Interviewer: The target is a PqqD family protein from Desulfosarcina ovata, possibly just one domain of it: MSNMAAMRKPSSNQLTRTAALDCVPVKNSRVITRRMENGLVRITYPATQNTWFAKLANVFARKAPDRVFVRKLELDHLGTSVWHMIDARQSVQTIIRHFAAAQQLSSREAEVSVTQFLRELGRRGIIGMRQAP

The starting binder is a nanobody: QVQLVESGGALVQPGGSLRLSCAASGFTFILSEVRWYRQAPGKEREWVAGMSSNGRRTSYEDSVKGRFTISRDDARNTVYLQMNSLKPEDTAVYYCNVRRFMSYWGQGTQVTVSS

Numbering each chain sequentially, how does this design sit?

Designer: All structures and outcomes here are predictions, with no measured affinities behind them. The binder's CDR3 places F101 among target L78, G79, V82, F99, S113 and F117, largely a hydrophobic pocket between helices. The backbones of binder F101 and S103 hydrogen-bond to target D76 and E74, respectively. Binder M102 lies against target L73, F117 and E120, while R100 hydrogen-bonds to target S113 and Q116. In CDR1, L31 meets target L78 and L105, and the G26 backbone bonds to target Q116.

Interviewer: Is the binder mutant T28→S + F101→R likely to gain or lose affinity?

Designer: Likely to lose a great deal, and it cannot be placed reliably. T28 has no steady contact to give up, so I suspect F101→R, which offers a charged side chain to a greasy pocket.

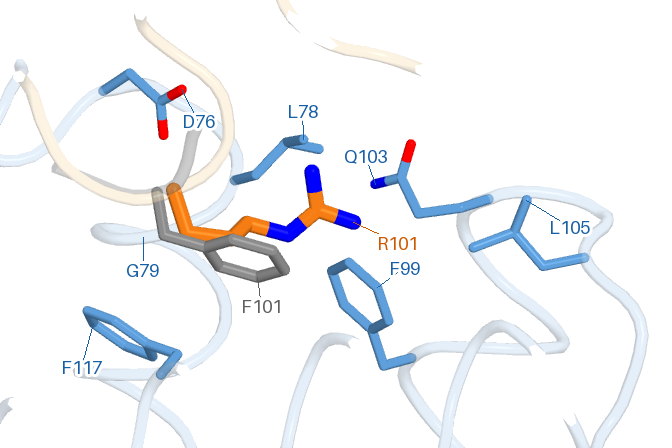
F101→R laid onto the parent's pose near target L78, F99 and F117, with the old side chain gray, the new one orange and target residues blue. Each close-up shows one of several predicted models, with close polar atoms joined by dashes; the description keeps to bonds found in a majority of the models.

Interviewer: What is the expected effect of I30→N + F101→N?

Designer: Expected to diminish binding sharply, with no dependable pose. In CDR1, I30 only grazes target E109. At 101, a small polar amide probably cannot fill the space of the phenyl ring, though both replacements may contribute.

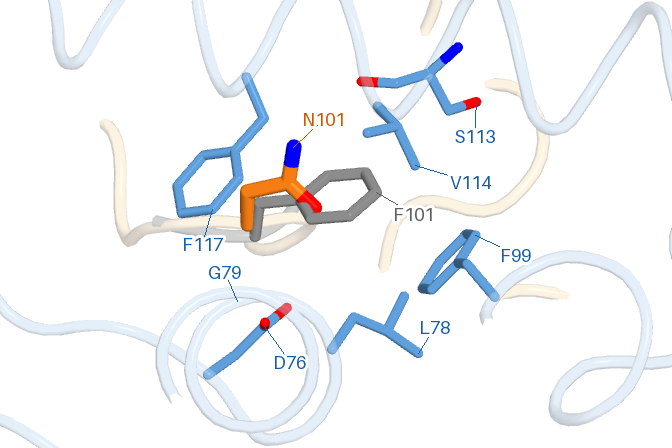
F101→N laid onto the parent's pose near target L78, F99 and F117.

Interviewer: Does F101→R + S103→D damage binding?

Designer: It does; predicted binding suffers badly, and no clear arrangement emerges. Arginine again replaces the pocket's ring. The binder's S103 pairs with target E74 through the backbone, which aspartate could also do, but it would bring like charges together.

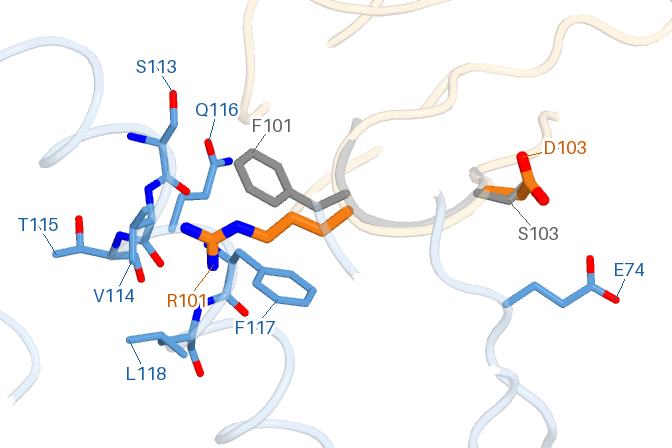
F101→R + S103→D laid onto the parent's pose near target E74 and F117.

Interviewer: True or false: I30→L + Y104→S strengthens binding.

Designer: False; modelled binding gets far weaker, and the placement is uncertain. I30 and CDR3's Y104 only brush target E109 and E120, respectively, so contacts don't explain the size of the loss. Either residue might support its loop's shape.

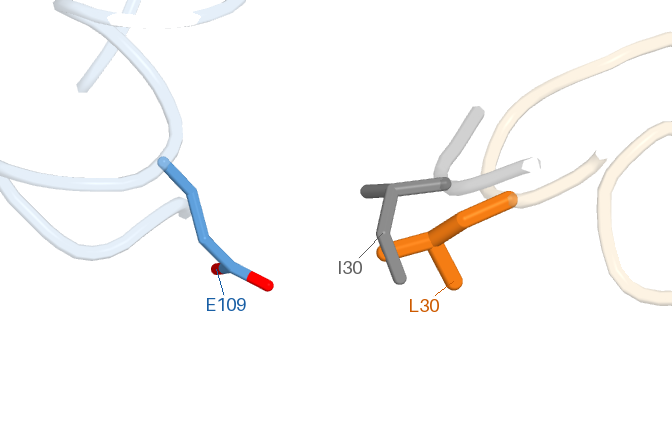
I30→L beside target E109.

Interviewer: What does F27→H + F101→V do to the interaction?

Designer: It loosens it greatly in the prediction, leaving no trustworthy pose. CDR1's F27 makes only slight contact with target Q116. Valine at 101 is hydrophobic but short, which suggests the pocket also needs bulk.

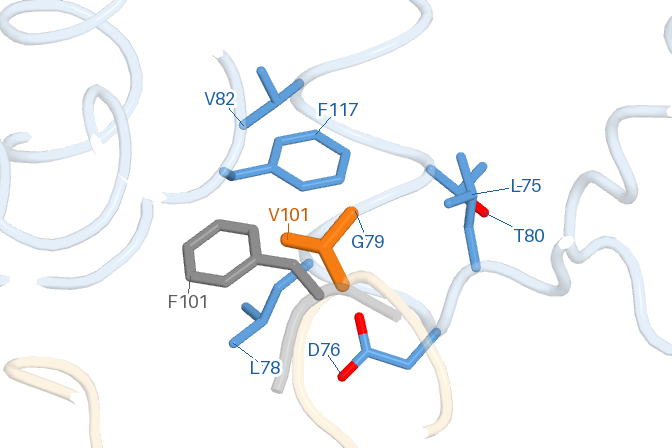
F101→V laid onto the parent's pose near target L78, V82 and F117.

Interviewer: After R100→K + M102→R, does binding go down?

Designer: Yes, predicted binding goes down, and the pose is unresolved. Lysine keeps the charge at 100 but may not reproduce arginine's hydrogen bonds to target S113 and Q116. Arginine at 102 could pair with target E120, yet seems ill suited to the nonpolar L73 and F117 beside it.

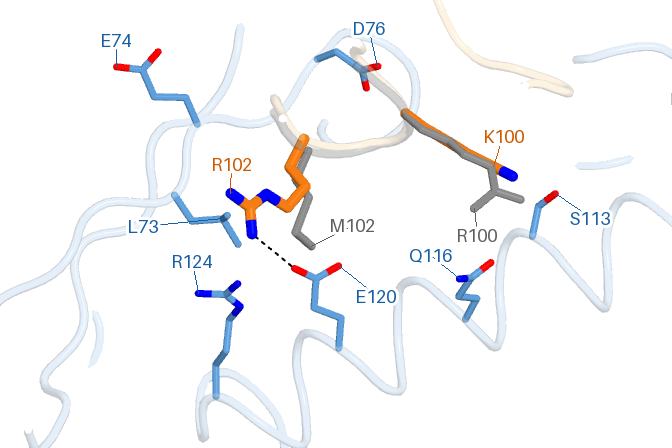
R100→K + M102→R near target L73, S113, Q116 and E120.

Interviewer: Would L31→M + Y104→L gain or lose affinity?

Designer: Likely to lose it. Where L31 nestles against target L78 and L105, methionine only skims them, perhaps because branched leucine fits better. Position 104 trades a faint contact with target E120 for one with R124. The binder's framework V2 gains contact with target E120, apparently without compensating.

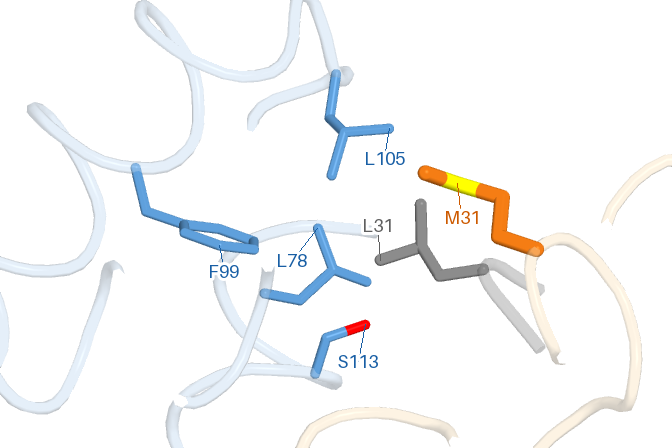
L31→M near target L78 and L105.

Interviewer: What should we expect from L31→D + F101→I?

Designer: Much weaker predicted binding, with no settled placement. Aspartate brings charge to the patch formed by target L78 and L105, while isoleucine lacks the broad ring that spans the neighboring pocket. Either could be costly.

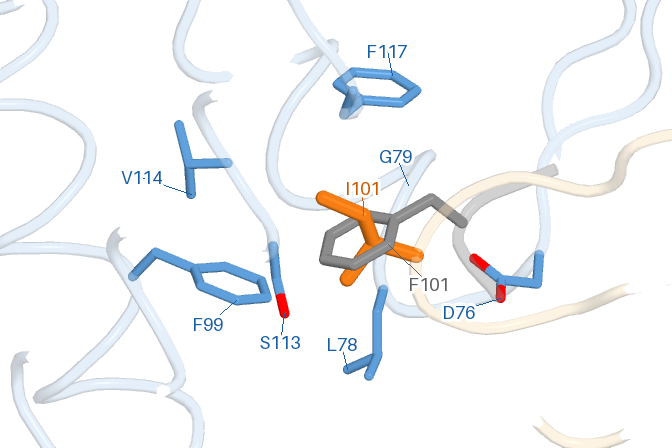
F101→I near target L78, F99 and F117.

Interviewer: Is G26→P + F101→I harmful to binding?

Designer: It is; computed binding suffers heavily, and the pose is unreliable. Proline restricts the backbone where G26 bonds to target Q116, and has no amide hydrogen to donate. With the ring at 101 also gone, I can't separate the effects.

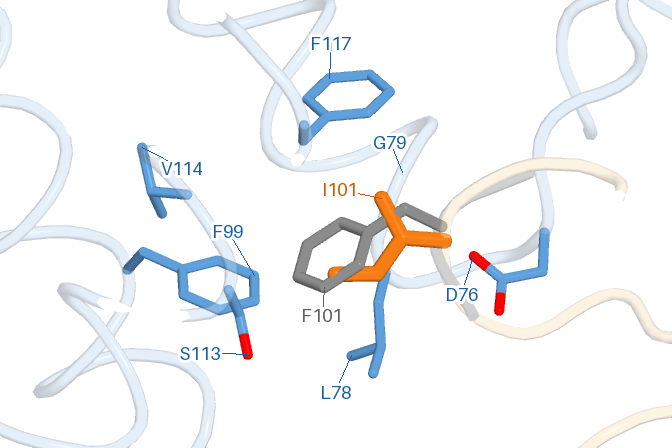
F101→I among target G79, S113 and F117.

Interviewer: True or false: M102→Y + S103→H improves binding.

Designer: False; it is predicted to get far weaker, with no convincing pose. Tyrosine adds a ring and a hydroxyl where methionine meets target L73, F117 and E120. Histidine might crowd the backbone pairing with target E74. Which matters more is unclear.

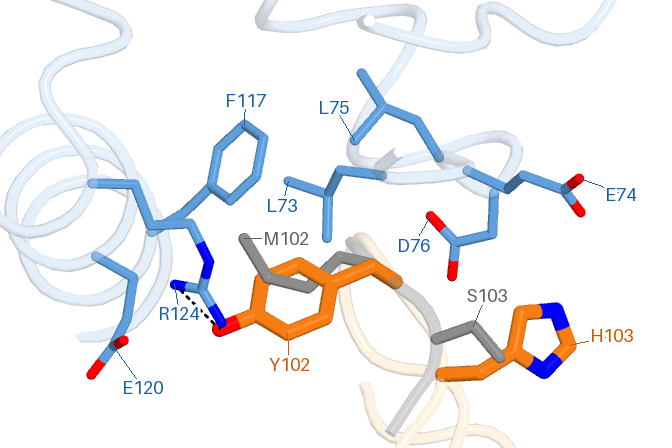
M102→Y + S103→H near target L73, E74 and F117.

Interviewer: How does F27→L + V34→S affect the interaction?

Designer: It tightens it in the prediction, and this mutant becomes the parent sequence. Leucine grazes target Q116 just as phenylalanine does, and CDR1 position 34 has no steady target contact either way. Those contacts don't explain the gain; the loop may simply settle differently.

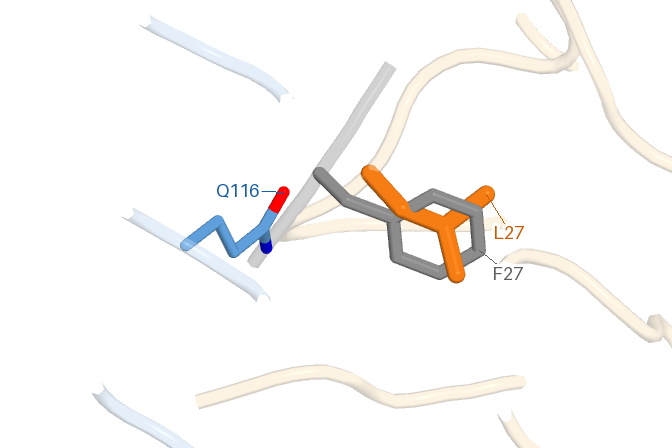
F27→L beside target Q116.

Interviewer: On that parent sequence, does binding drop with L31→S + F101→I?

Designer: Yes, steeply in the model, and the binder finds no reliable position. L31 now contacts target F99 as well as L78 and L105, all shared with or adjoining the pocket around binder F101. Shrinking both side chains probably leaves this hydrophobic surface poorly covered.

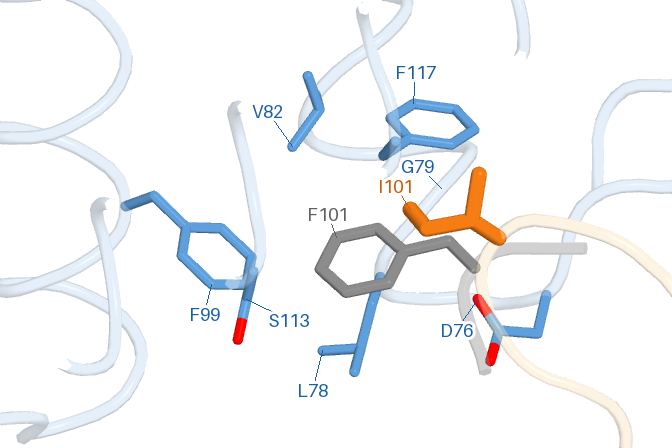
F101→I laid onto the parent's pose near target L78, V82 and F117.

Interviewer: Is affinity likely to rise or fall with R57→K + R100→Q?

Designer: Likely to rise, so both are carried forward. Position 57, in CDR2, makes no steady contact before or after. Q100 gives up arginine's hydrogen bond to target S113 and lightly touches D76 and Q116. Meanwhile the backbone bond to target Q116 passes from binder G26 to T28, I30 meets target V112, and framework Q1 meets target R123. The gain may come from this resettling.

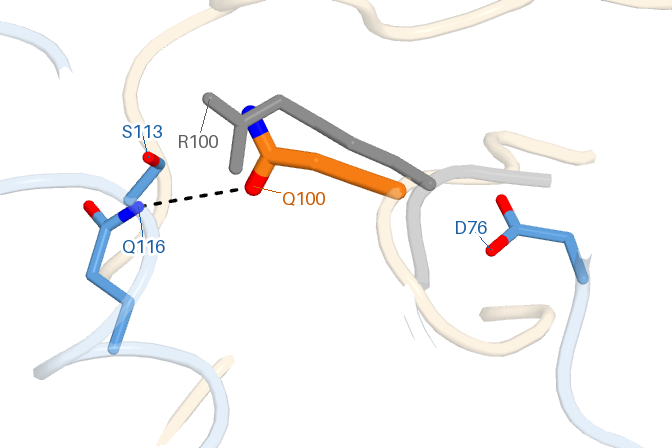
R100→Q near target D76, S113 and Q116.

Interviewer: What effect is expected from L27→F + Y104→Q?

Designer: Expected to diminish binding greatly. Phenylalanine presses more closely on target Q116, and the backbone bond to Q116 returns from binder T28 to G26. But I30 loses target E109 and V112, and Q104 loses the tyrosine's now substantial contact with target E120. The closer contact at 27 seems not to offset these losses.

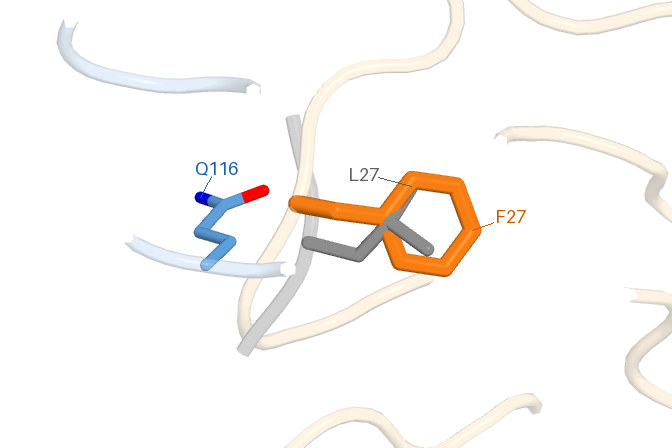
L27→F beside target Q116.

Interviewer: Does G26→S + M102→F hurt binding?

Designer: It doesn't; predicted binding improves, and this becomes the parent sequence. F102 keeps methionine's contacts with target L73, F117 and E120 and extends to L75 and R124. CDR3's R99 also meets target D76, although T28 loses its backbone bond to target Q116. Serine at 26, like glycine, just brushes Q116. The broader nonpolar ring is a plausible cause, but it isn't tested alone.

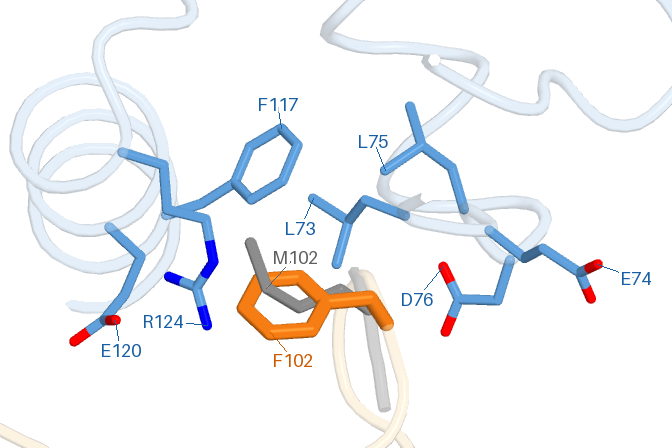
M102→F among target L73, L75, F117 and R124.

Interviewer: True or false: I30→N + F102→W makes binding stronger.

Designer: False; predicted binding gets much weaker. Tryptophan keeps the phenylalanine's contacts and adds target L121, though binder R99 loses target D76. I30 by now rests against target L105, E109, V112 and S113, whereas asparagine retains only a glancing touch on E109. Losing that nonpolar cover may be the main cost, but tryptophan could also be too bulky.

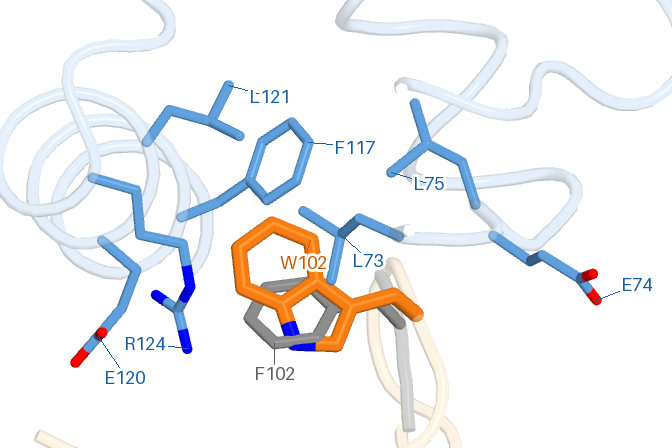
F102→W among target L73, F117, L121 and R124.

Interviewer: What does T28→G + L31→G do to the interaction?

Designer: It loosens it severely in the model, leaving the pose undetermined. T28 only skims target V112, but L31 sits against target L78, Q103 and L105. Glycines remove both side chains and probably make CDR1 floppier.

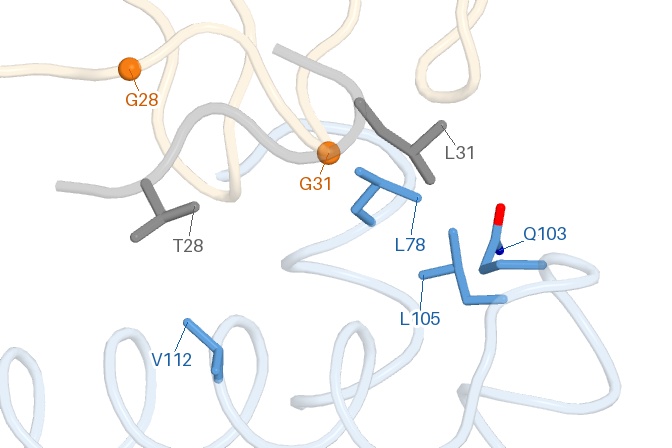
T28→G + L31→G near target L78, Q103, L105 and V112.

Interviewer: Does binding go down after T28→V + Y104→H?

Designer: Yes, it is predicted to go down. Valine makes fuller contact than threonine, reaching target E109, V112 and S113, but binder I30 loses V112 and S113, so the neighbors may compete for one surface. Binder L31 swaps target Q103 for F99, and H104 loses the tyrosine's light contacts with target Q116 and E120.

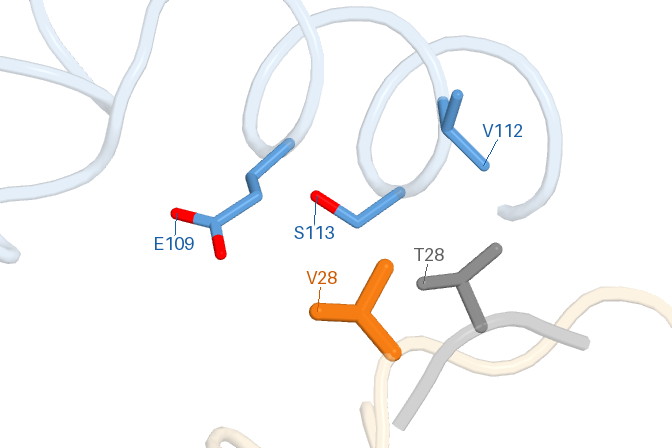
T28→V near target E109, V112 and S113, with the old binder laid onto the new pose.

Interviewer: Which design comes out best overall?

Designer: The one carrying G26→S + F27→L + V34→S + R57→K + R100→Q + M102→F. It is predicted to bind far better than the start, with a confidently modelled interface.

Its sequence is: QVQLVESGGALVQPGGSLRLSCAASSLTFILSESRWYRQAPGKEREWVAGMSSNGRKTSYEDSVKGRFTISRDDARNTVYLQMNSLKPEDTAVYYCNVRQFFSYWGQGTQVTVSS

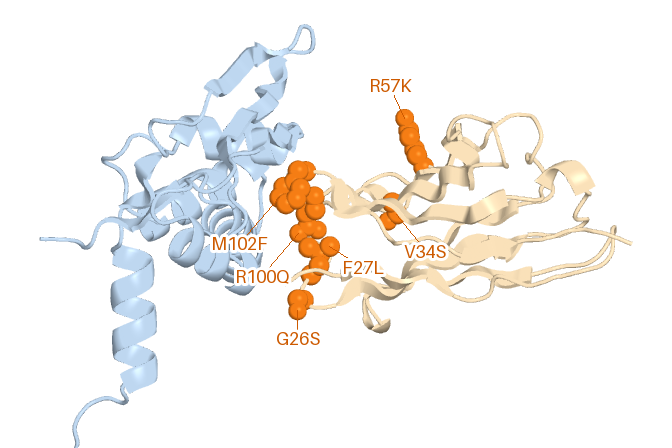
The final complex, with the target pale blue, the binder pale orange and side chains that differ from the start as orange spheres.

Interviewer: What does this target want from a binder?

Designer: The predictions favor adjacent phenylalanines in CDR3. F101 fills the pocket around target L78, V82, F99 and F117 while its backbone bonds to target D76, and F102 covers target L73, L75, F117, E120 and R124. In CDR1, they favor branched hydrophobic side chains: I30 against target L105 and V112, and L31 against target L78 and L105. At the rim, binder R99 meets target D76, V2 meets Q116, and Q1 hydrogen-bonds to R123. Glutamine serves at binder position 100, so a positive charge there seems unnecessary.

They disfavor smaller or charged residues at 101, and every mutant replacing I30, L31, S103 or Y104 also fares worse. Because replacements come in pairs, each individual preference remains an inference. Avoid chasing an extra contact at one position while a neighbor loses its hold.